A binder for this site on the bacterial UPF0235 protein A3A93_00455 had to cover a surface made mostly of β-strands and their connecting loops, where exposed hydrophobic side chains lay among charged and polar ones. The chemical problem was to bury the greasy groups without stripping water from charges that then had no partner. All structures and binding outcomes described here were computed, and none was measured.

The target sequence was: MKIIVVAHPNAKNPRIEKDMLGTLHVYINQPPLEGKANKAIIESLAKFFNTKKNKIMLLSGEKSKYKVFEILIKSLQEIELGSVK

The starting nanobody was: QVQLVESGGGLVQAGGSLRLSCAASGFKDRILEMAWYRQAPGKQRELVAAILGPNITKYADFVKGRFTISRGNAKNTVYLQMNSLSVEDTAVYYCATSLDGRDDPIKYYWGQGTQVTVSS

Computed backbone of the complex, before any changes:
């Protein structure tokens, strides 16, 4: 599953907010330093989707506030559906 | 104070094309996303296309490559190029935008809509 994220670094109130287009606005209190911000975003997304960090991959926007992530929830569903196959 | 003005709607024969425009004003560079929605009589309003940042785009499945959303050089303008129109595309088309609320929830604004009518 691909998701579009808008990063909001230096936020006073860390949170995730879904907008009317299905885009996730990820608010983190870390500065916009690329390695630290991206790590914090992945941690927030893992909690939001109730999954592991290694199931979340940055596809594009490493240096942009506009990011696309891949989330392997479908592979978790396929493991759950292993009773069918 | 945020205003969205759609234009470019009208009557067109099936198979034809239209280009919708939406100009946004009053937002002081806080626009996050711009989108086109449509609503046919008796149906729910539905997403058609959205653009985020310089080049991230989304399209509804029914678009099937016929429509293209783009940004214009005219500050905070988006376009919807609609090709291969069919009667099922008849609707009022709305421009919408989301603004960064910072510590407040994200705010959403809608235009007045522009009618697109496709005749067979």
């Amino acid at each position: 599953m691909k998701i579009i994220v808008v990063a909001h670094p230096n936020a006073k109130n860390p949170r995730i907010e879904k907008d009317m287009l299905g885009t996730l606005h990820v608010y983190i209190n870390q500065p916009p330093l690329e390695g630290k911000a991206n790590k914090a975003i992945i941690e927030s997304l893992a909690k939001f989707f109730n999954t592991k960090k290694n199931k979340i991959m940055l596809l594009s926007g490493e240096k942009s506030k506009y990011k696309v992530f891949e989330i392997l929830i479908k592979s978790l569903q396929e493991i759950e559906l292993g009773s069918v196959k | 104070q945020v205003q969205l003005v759609e234009s470019g709607g009208g009557l067109v024969q099936a198979g034809g094309s239209l280009r919708l425009s939406c100009a946004a004003s009053g937002f002081k560079d806080r626009i996050l996303e711009m989108a086109w929605y449509r609503q046919a009589p008796g149906k729910q309003r539905e997403l058609v296309a959205a653009i985020l940042g310089p080049n991230i785009t989304k399209y509804a499945d029914f678009v099937k490559g016929r429509f293209t959303i783009s940004r214009g050089n005219a500050k905070n303008t988006v376009y919807l190029q609609m090709n291969s129109l069919s009667v099922e595309d008849t609707a009022v088309y709305y421009c919408a935008t989301s603004l960064d609320g910072r510590d407040d929830p994200i705010k959403y604004y809608w235009g007045q809509g522009t009618q697109v009518t496709v005749s067979s």

Residues are numbered sequentially along each chain, not by an antibody scheme. Each candidate carried one binder mutation on the parent sequence, meaning the best design up to that point.

The first candidate, Asp100Arg, changed a CDR3 aspartate that rested against target His8. It was predicted to bind worse, and no reliable binding geometry emerged. The reversed charge or the extra length may have been responsible, but there were no contacts to judge by.

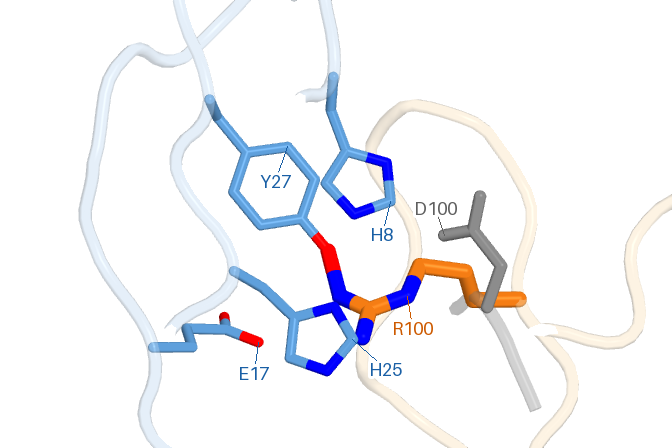
Asp100Arg is shown with the old side chain in gray, the new one in orange, and target His8, Glu17, His25 and Tyr27 in blue. These views use one predicted model apiece and draw its polar contacts as dashes; the text goes by what most predictions agree on, which may be fewer bonds.

Ile106Leu altered a CDR3 residue that lay against target Glu17 and His25 and made a backbone hydrogen bond to Glu17. The mutation was predicted to be harmless but brought no gain, so it was not kept. Leucine preserved these contacts, suggesting that either isomer fitted, although binder Tyr108 lost its hydrogen bond to the backbone of target Met20.

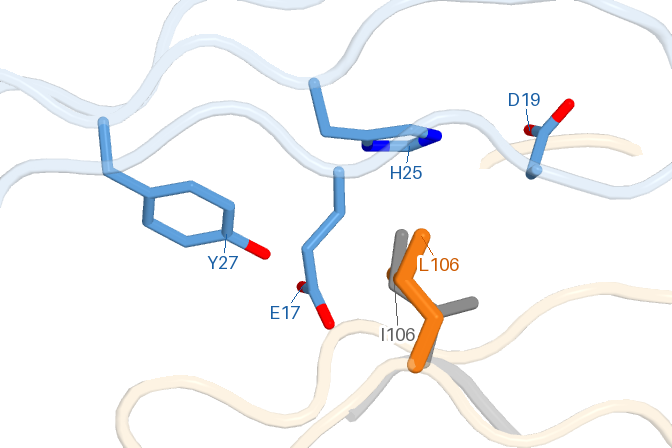
Ile106Leu is shown with target Glu17, Asp19, His25 and Tyr27.

In CDR1, Leu32Ile replaced a leucine touching target His8 and His25. Predicted binding stayed about the same, and leucine remained. Isoleucine held on to His25 and traded His8 for target Val6, apparently an even exchange.

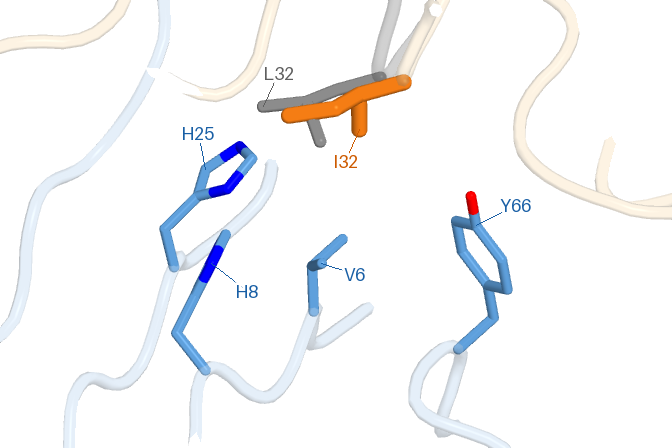
Leu32Ile appears beside target Val6, His8, His25 and Tyr66.

Tyr108His changed the CDR3 tyrosine that covered target Asp19 and Met20 and hydrogen-bonded to the Met20 backbone. This candidate was predicted to bind about as well as the parent sequence and was set aside. Histidine covered both residues without the hydrogen bond, which suggested that the bond contributed little.

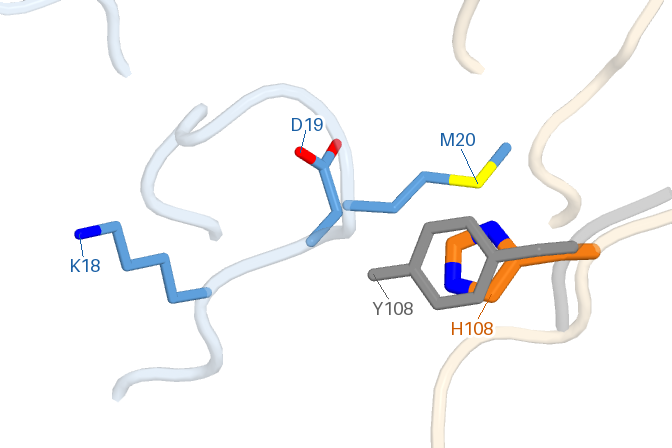
Tyr108His is drawn with target Lys18, Asp19 and Met20.

In CDR2, Ile56Leu replaced a side chain resting on target Ile4. The change was predicted to be neutral and was not carried forward. Leucine contacted target Tyr66 and Val68 instead, probably swapping one part of a hydrophobic patch for another of similar value.

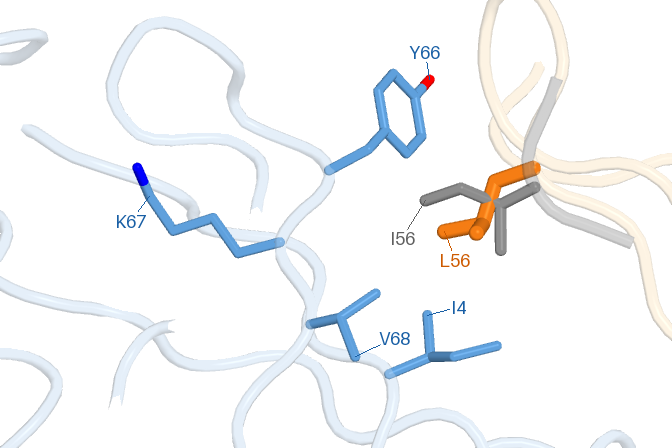
Ile56Leu is shown near target Ile4, Tyr66, Lys67 and Val68.

Leu52Val shortened a CDR2 residue that leaned on target Thr23. The candidate was predicted to bind better and became the parent sequence. Valine sat against target Ile4 and Tyr66, while binder Pro54 gained contact with Tyr66 and binder Ile56 with target Val68. The smaller side chain seemed to let CDR2 settle onto this hydrophobic patch, outweighing the loss of binder Leu32's packing against target His25 and of the hydrogen bond from binder Tyr108.

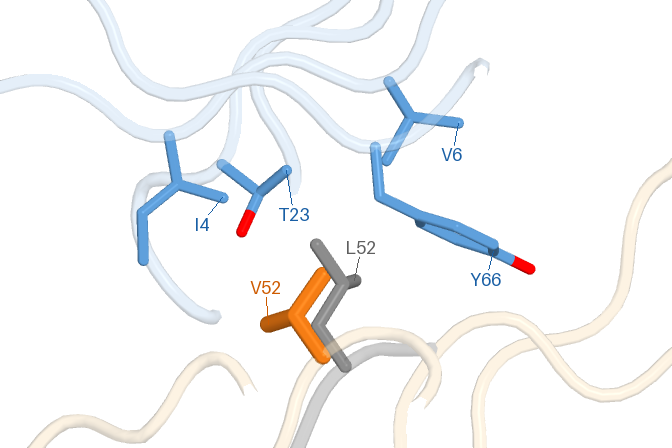
Leu52Val appears with target Ile4, Val6, Thr23 and Tyr66.

Glu33Ala trimmed a CDR1 glutamate that contacted target Leu21 and Thr23, hydrogen-bonded to Thr23, and lay close to the likewise negative target Asp19. The mutation was predicted to be helpful and was kept. Alanine only grazed Leu21, so the gain probably came from what had been removed. Holding two carboxylates together in an interface can cost more than a hydrogen bond repays.

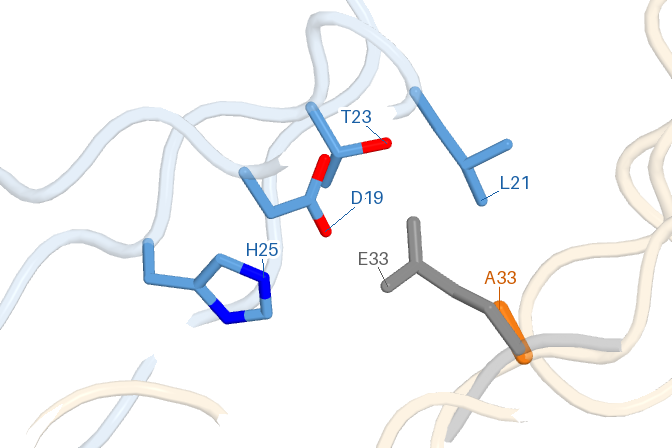
Glu33Ala is drawn beside target Asp19, Leu21, Thr23 and His25.

Leu32Asp put an acid in place of the CDR1 leucine, which by then only brushed target Val6, His8, His25, Lys65 and Tyr66. This candidate was predicted to bind far worse. Aspartate formed a salt bridge with Lys65 and both touched and hydrogen-bonded to Tyr66, but binder Leu47 and Ala50 came away from target Leu21. Binder Ala35 gained contact with Leu21, and binder Asp100 with His8. The cost of desolvating the new charge, or the shift around Leu21, may have outweighed these additions.

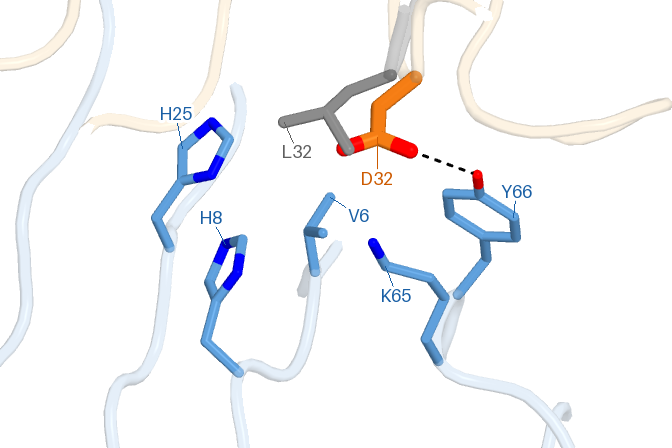
Leu32Asp is shown among target Val6, His8, His25, Lys65 and Tyr66.

Val52Tyr placed an aromatic ring where valine met target Ile4 and Tyr66. The mutation was predicted to be very harmful. Tyrosine reached target Val6, Leu21, Thr23 and Tyr66 and hydrogen-bonded to Asp19 and Thr23, but it gave up Ile4. Since valine had also outperformed leucine, the position seemed to suit a compact side chain, however many neighbors a larger one could touch.

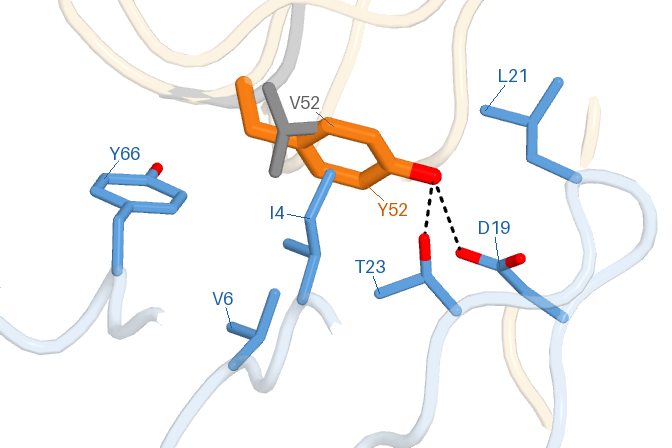
Val52Tyr appears with target Ile4, Val6, Asp19, Leu21, Thr23 and Tyr66.

Asp100Thr removed the charge from the CDR3 aspartate, which made only glancing contact with target His8 in this parent sequence. Predicted binding was far worse. Threonine sat more firmly on His8, and binder Arg102 met target Asn10 and Ala11, but binder Ile106 lost its backbone hydrogen bond and packing with target Glu17, and binder Leu47 left target Leu21. With arginine also unfavorable here, aspartate may have helped to hold CDR3 in its binding shape.

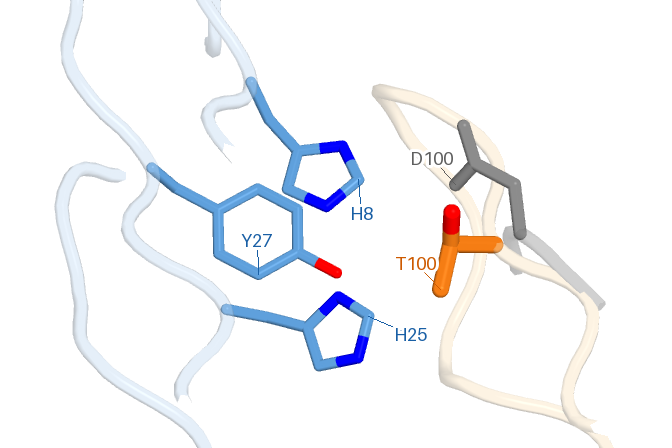
Asp100Thr is drawn with target His8, His25 and Tyr27.

Leu32Asn introduced a neutral amide where leucine skimmed target Val6, His8, His25, Lys65 and Tyr66. It was predicted to make little difference and was not adopted. Asparagine touched and hydrogen-bonded to Tyr66, as aspartate had. CDR3 gained a salt bridge to Lys65 and a hydrogen bond to target Asp19, but it lost backbone bonds to target Arg15 and Glu17 and brought its own Asp104 near Glu17. The tolerance for leucine, isoleucine and asparagine pointed to charge as the likely trouble with aspartate.

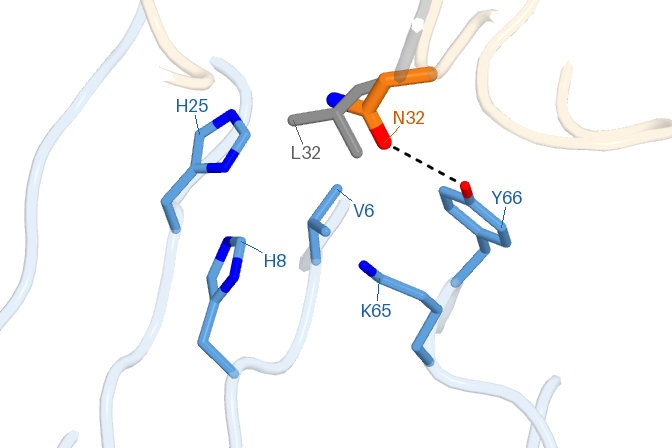
Leu32Asn is shown beside target Val6, His8, His25, Lys65 and Tyr66.

Lys58Asn shortened a CDR2 residue that hydrogen-bonded to the backbone of target Leu21. The candidate was predicted to bind worse, so lysine stayed. Asparagine kept the bond and binder Ala35 gained contact with Leu21, while binder Arg102 lost its backbone hydrogen bond to target Arg15. That loss may have mattered, but the local contacts did not explain the result.

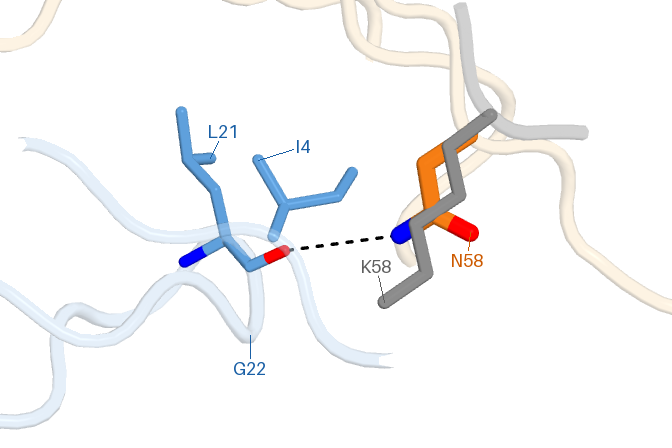
Lys58Asn appears near target Ile4, Leu21 and Gly22.

Gly53Tyr added a large side chain at a CDR2 glycine that lay just within reach of target Tyr66. It was predicted to be strongly harmful, and the complex could not be modelled with confidence. The loop may have needed glycine's backbone freedom or lacked room for a ring.

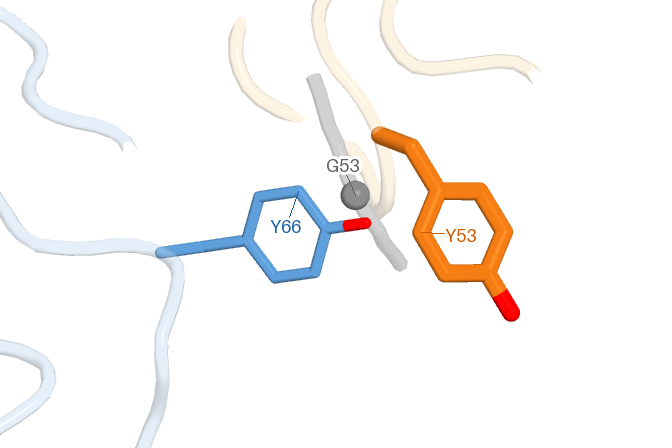
Gly53Tyr is drawn with target Tyr66.

Ser98Leu enlarged a CDR3 residue that had no consistent contact with the target. This candidate was predicted to bind better and became the parent sequence. Leucine reached target Asp19, Met20 and Leu21. It probably filled a gap beside the hydrophobic Met20 and Leu21 side chains, which serine was too short and polar to cover.

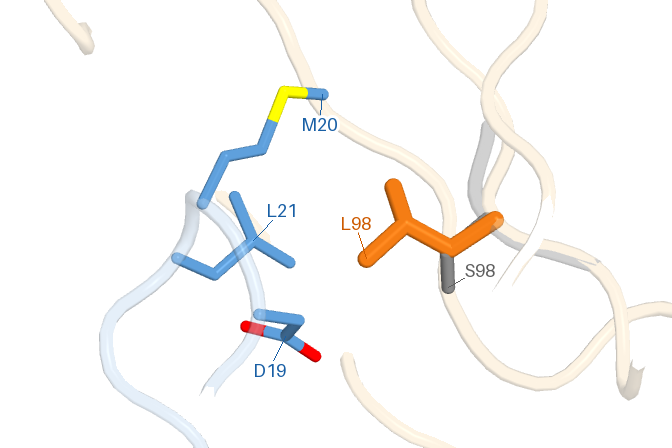
Ser98Leu is shown with target Asp19, Met20 and Leu21.

Ile106Arg brought a positive charge to the CDR3 position that rested on target Glu17 and His25 and made a backbone hydrogen bond to Glu17. Binding was predicted to be much worse. Arginine formed a salt bridge with Glu17 but lost all of isoleucine's interactions. Binder Arg102 also lost its backbone bond to target Arg15, binder Leu98 left target Met20 and Leu21, and binder Arg30 approached the like charge of target Lys65. Neither the new salt bridge nor another from binder Asp100 to Lys65 seemed to replace the close fit that isoleucine or leucine allowed.

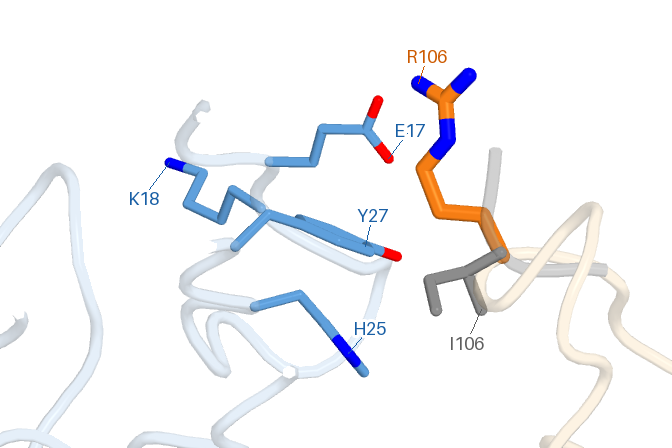
Ile106Arg appears beside target Glu17, Lys18, His25 and Tyr27.

Lys58Asn was tried again in the parent sequence containing Leu98, where lysine still hydrogen-bonded to the backbone of target Leu21. This time it was predicted to be harmless, though without a gain it was not kept. Asparagine lost the bond and only brushed target Ile4 and Leu21. Leu98 may have made the interface more forgiving, but the contacts did not establish this.

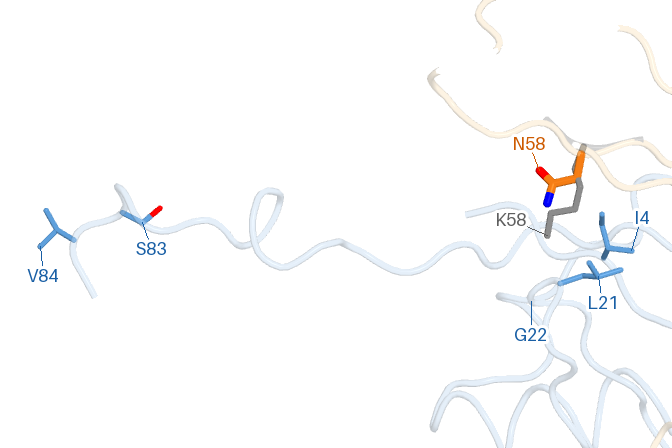
Lys58Asn is drawn with target Ile4, Leu21, Gly22, Ser83 and Val84.

The best design combined Glu33Ala, Leu52Val and Ser98Leu. It was predicted to bind far better than the starting nanobody, and its interface was modelled with confidence.

Its sequence was: QVQLVESGGGLVQAGGSLRLSCAASGFKDRILAMAWYRQAPGKQRELVAAIVGPNITKYADFVKGRFTISRGNAKNTVYLQMNSLSVEDTAVYYCATLLDGRDDPIKYYWGQGTQVTVSS

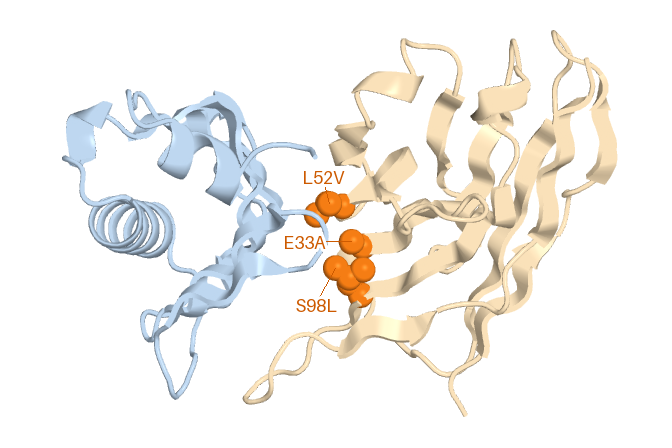
The whole final complex is shown with the target in pale blue, the binder in pale orange, and the side chains from Glu33Ala, Leu52Val and Ser98Leu as orange spheres.

The predictions favored a binder that covered two hydrophobic areas and made backbone hydrogen bonds along a target strand. Target Met20 and Leu21 were enclosed by aliphatic and aromatic binder residues, namely Tyr37, Leu47, Ala50, Leu98, Tyr108 and Trp110, with Lys58 bonding to the Leu21 backbone. The patch of target Ile4, Tyr66 and Val68 suited a compact valine at binder position 52, supported by Pro54 and an aliphatic residue at 56. In CDR3, Arg102 and Asp104 made backbone bonds to target Arg15, Asp103 paired with target Lys12, and position 106 did best with isoleucine or leucine against target Glu17 and His25.

The predictions also favored a small, uncharged residue at binder position 33, near target Asp19, and keeping Gly53 and Asp100 despite their sparse contacts. They disfavored acids at 32 and 33, tyrosine at 52 or 53, and arginine at 106. New salt bridges and hydrogen bonds brought no predicted gain where they came at the expense of existing packing or backbone bonds.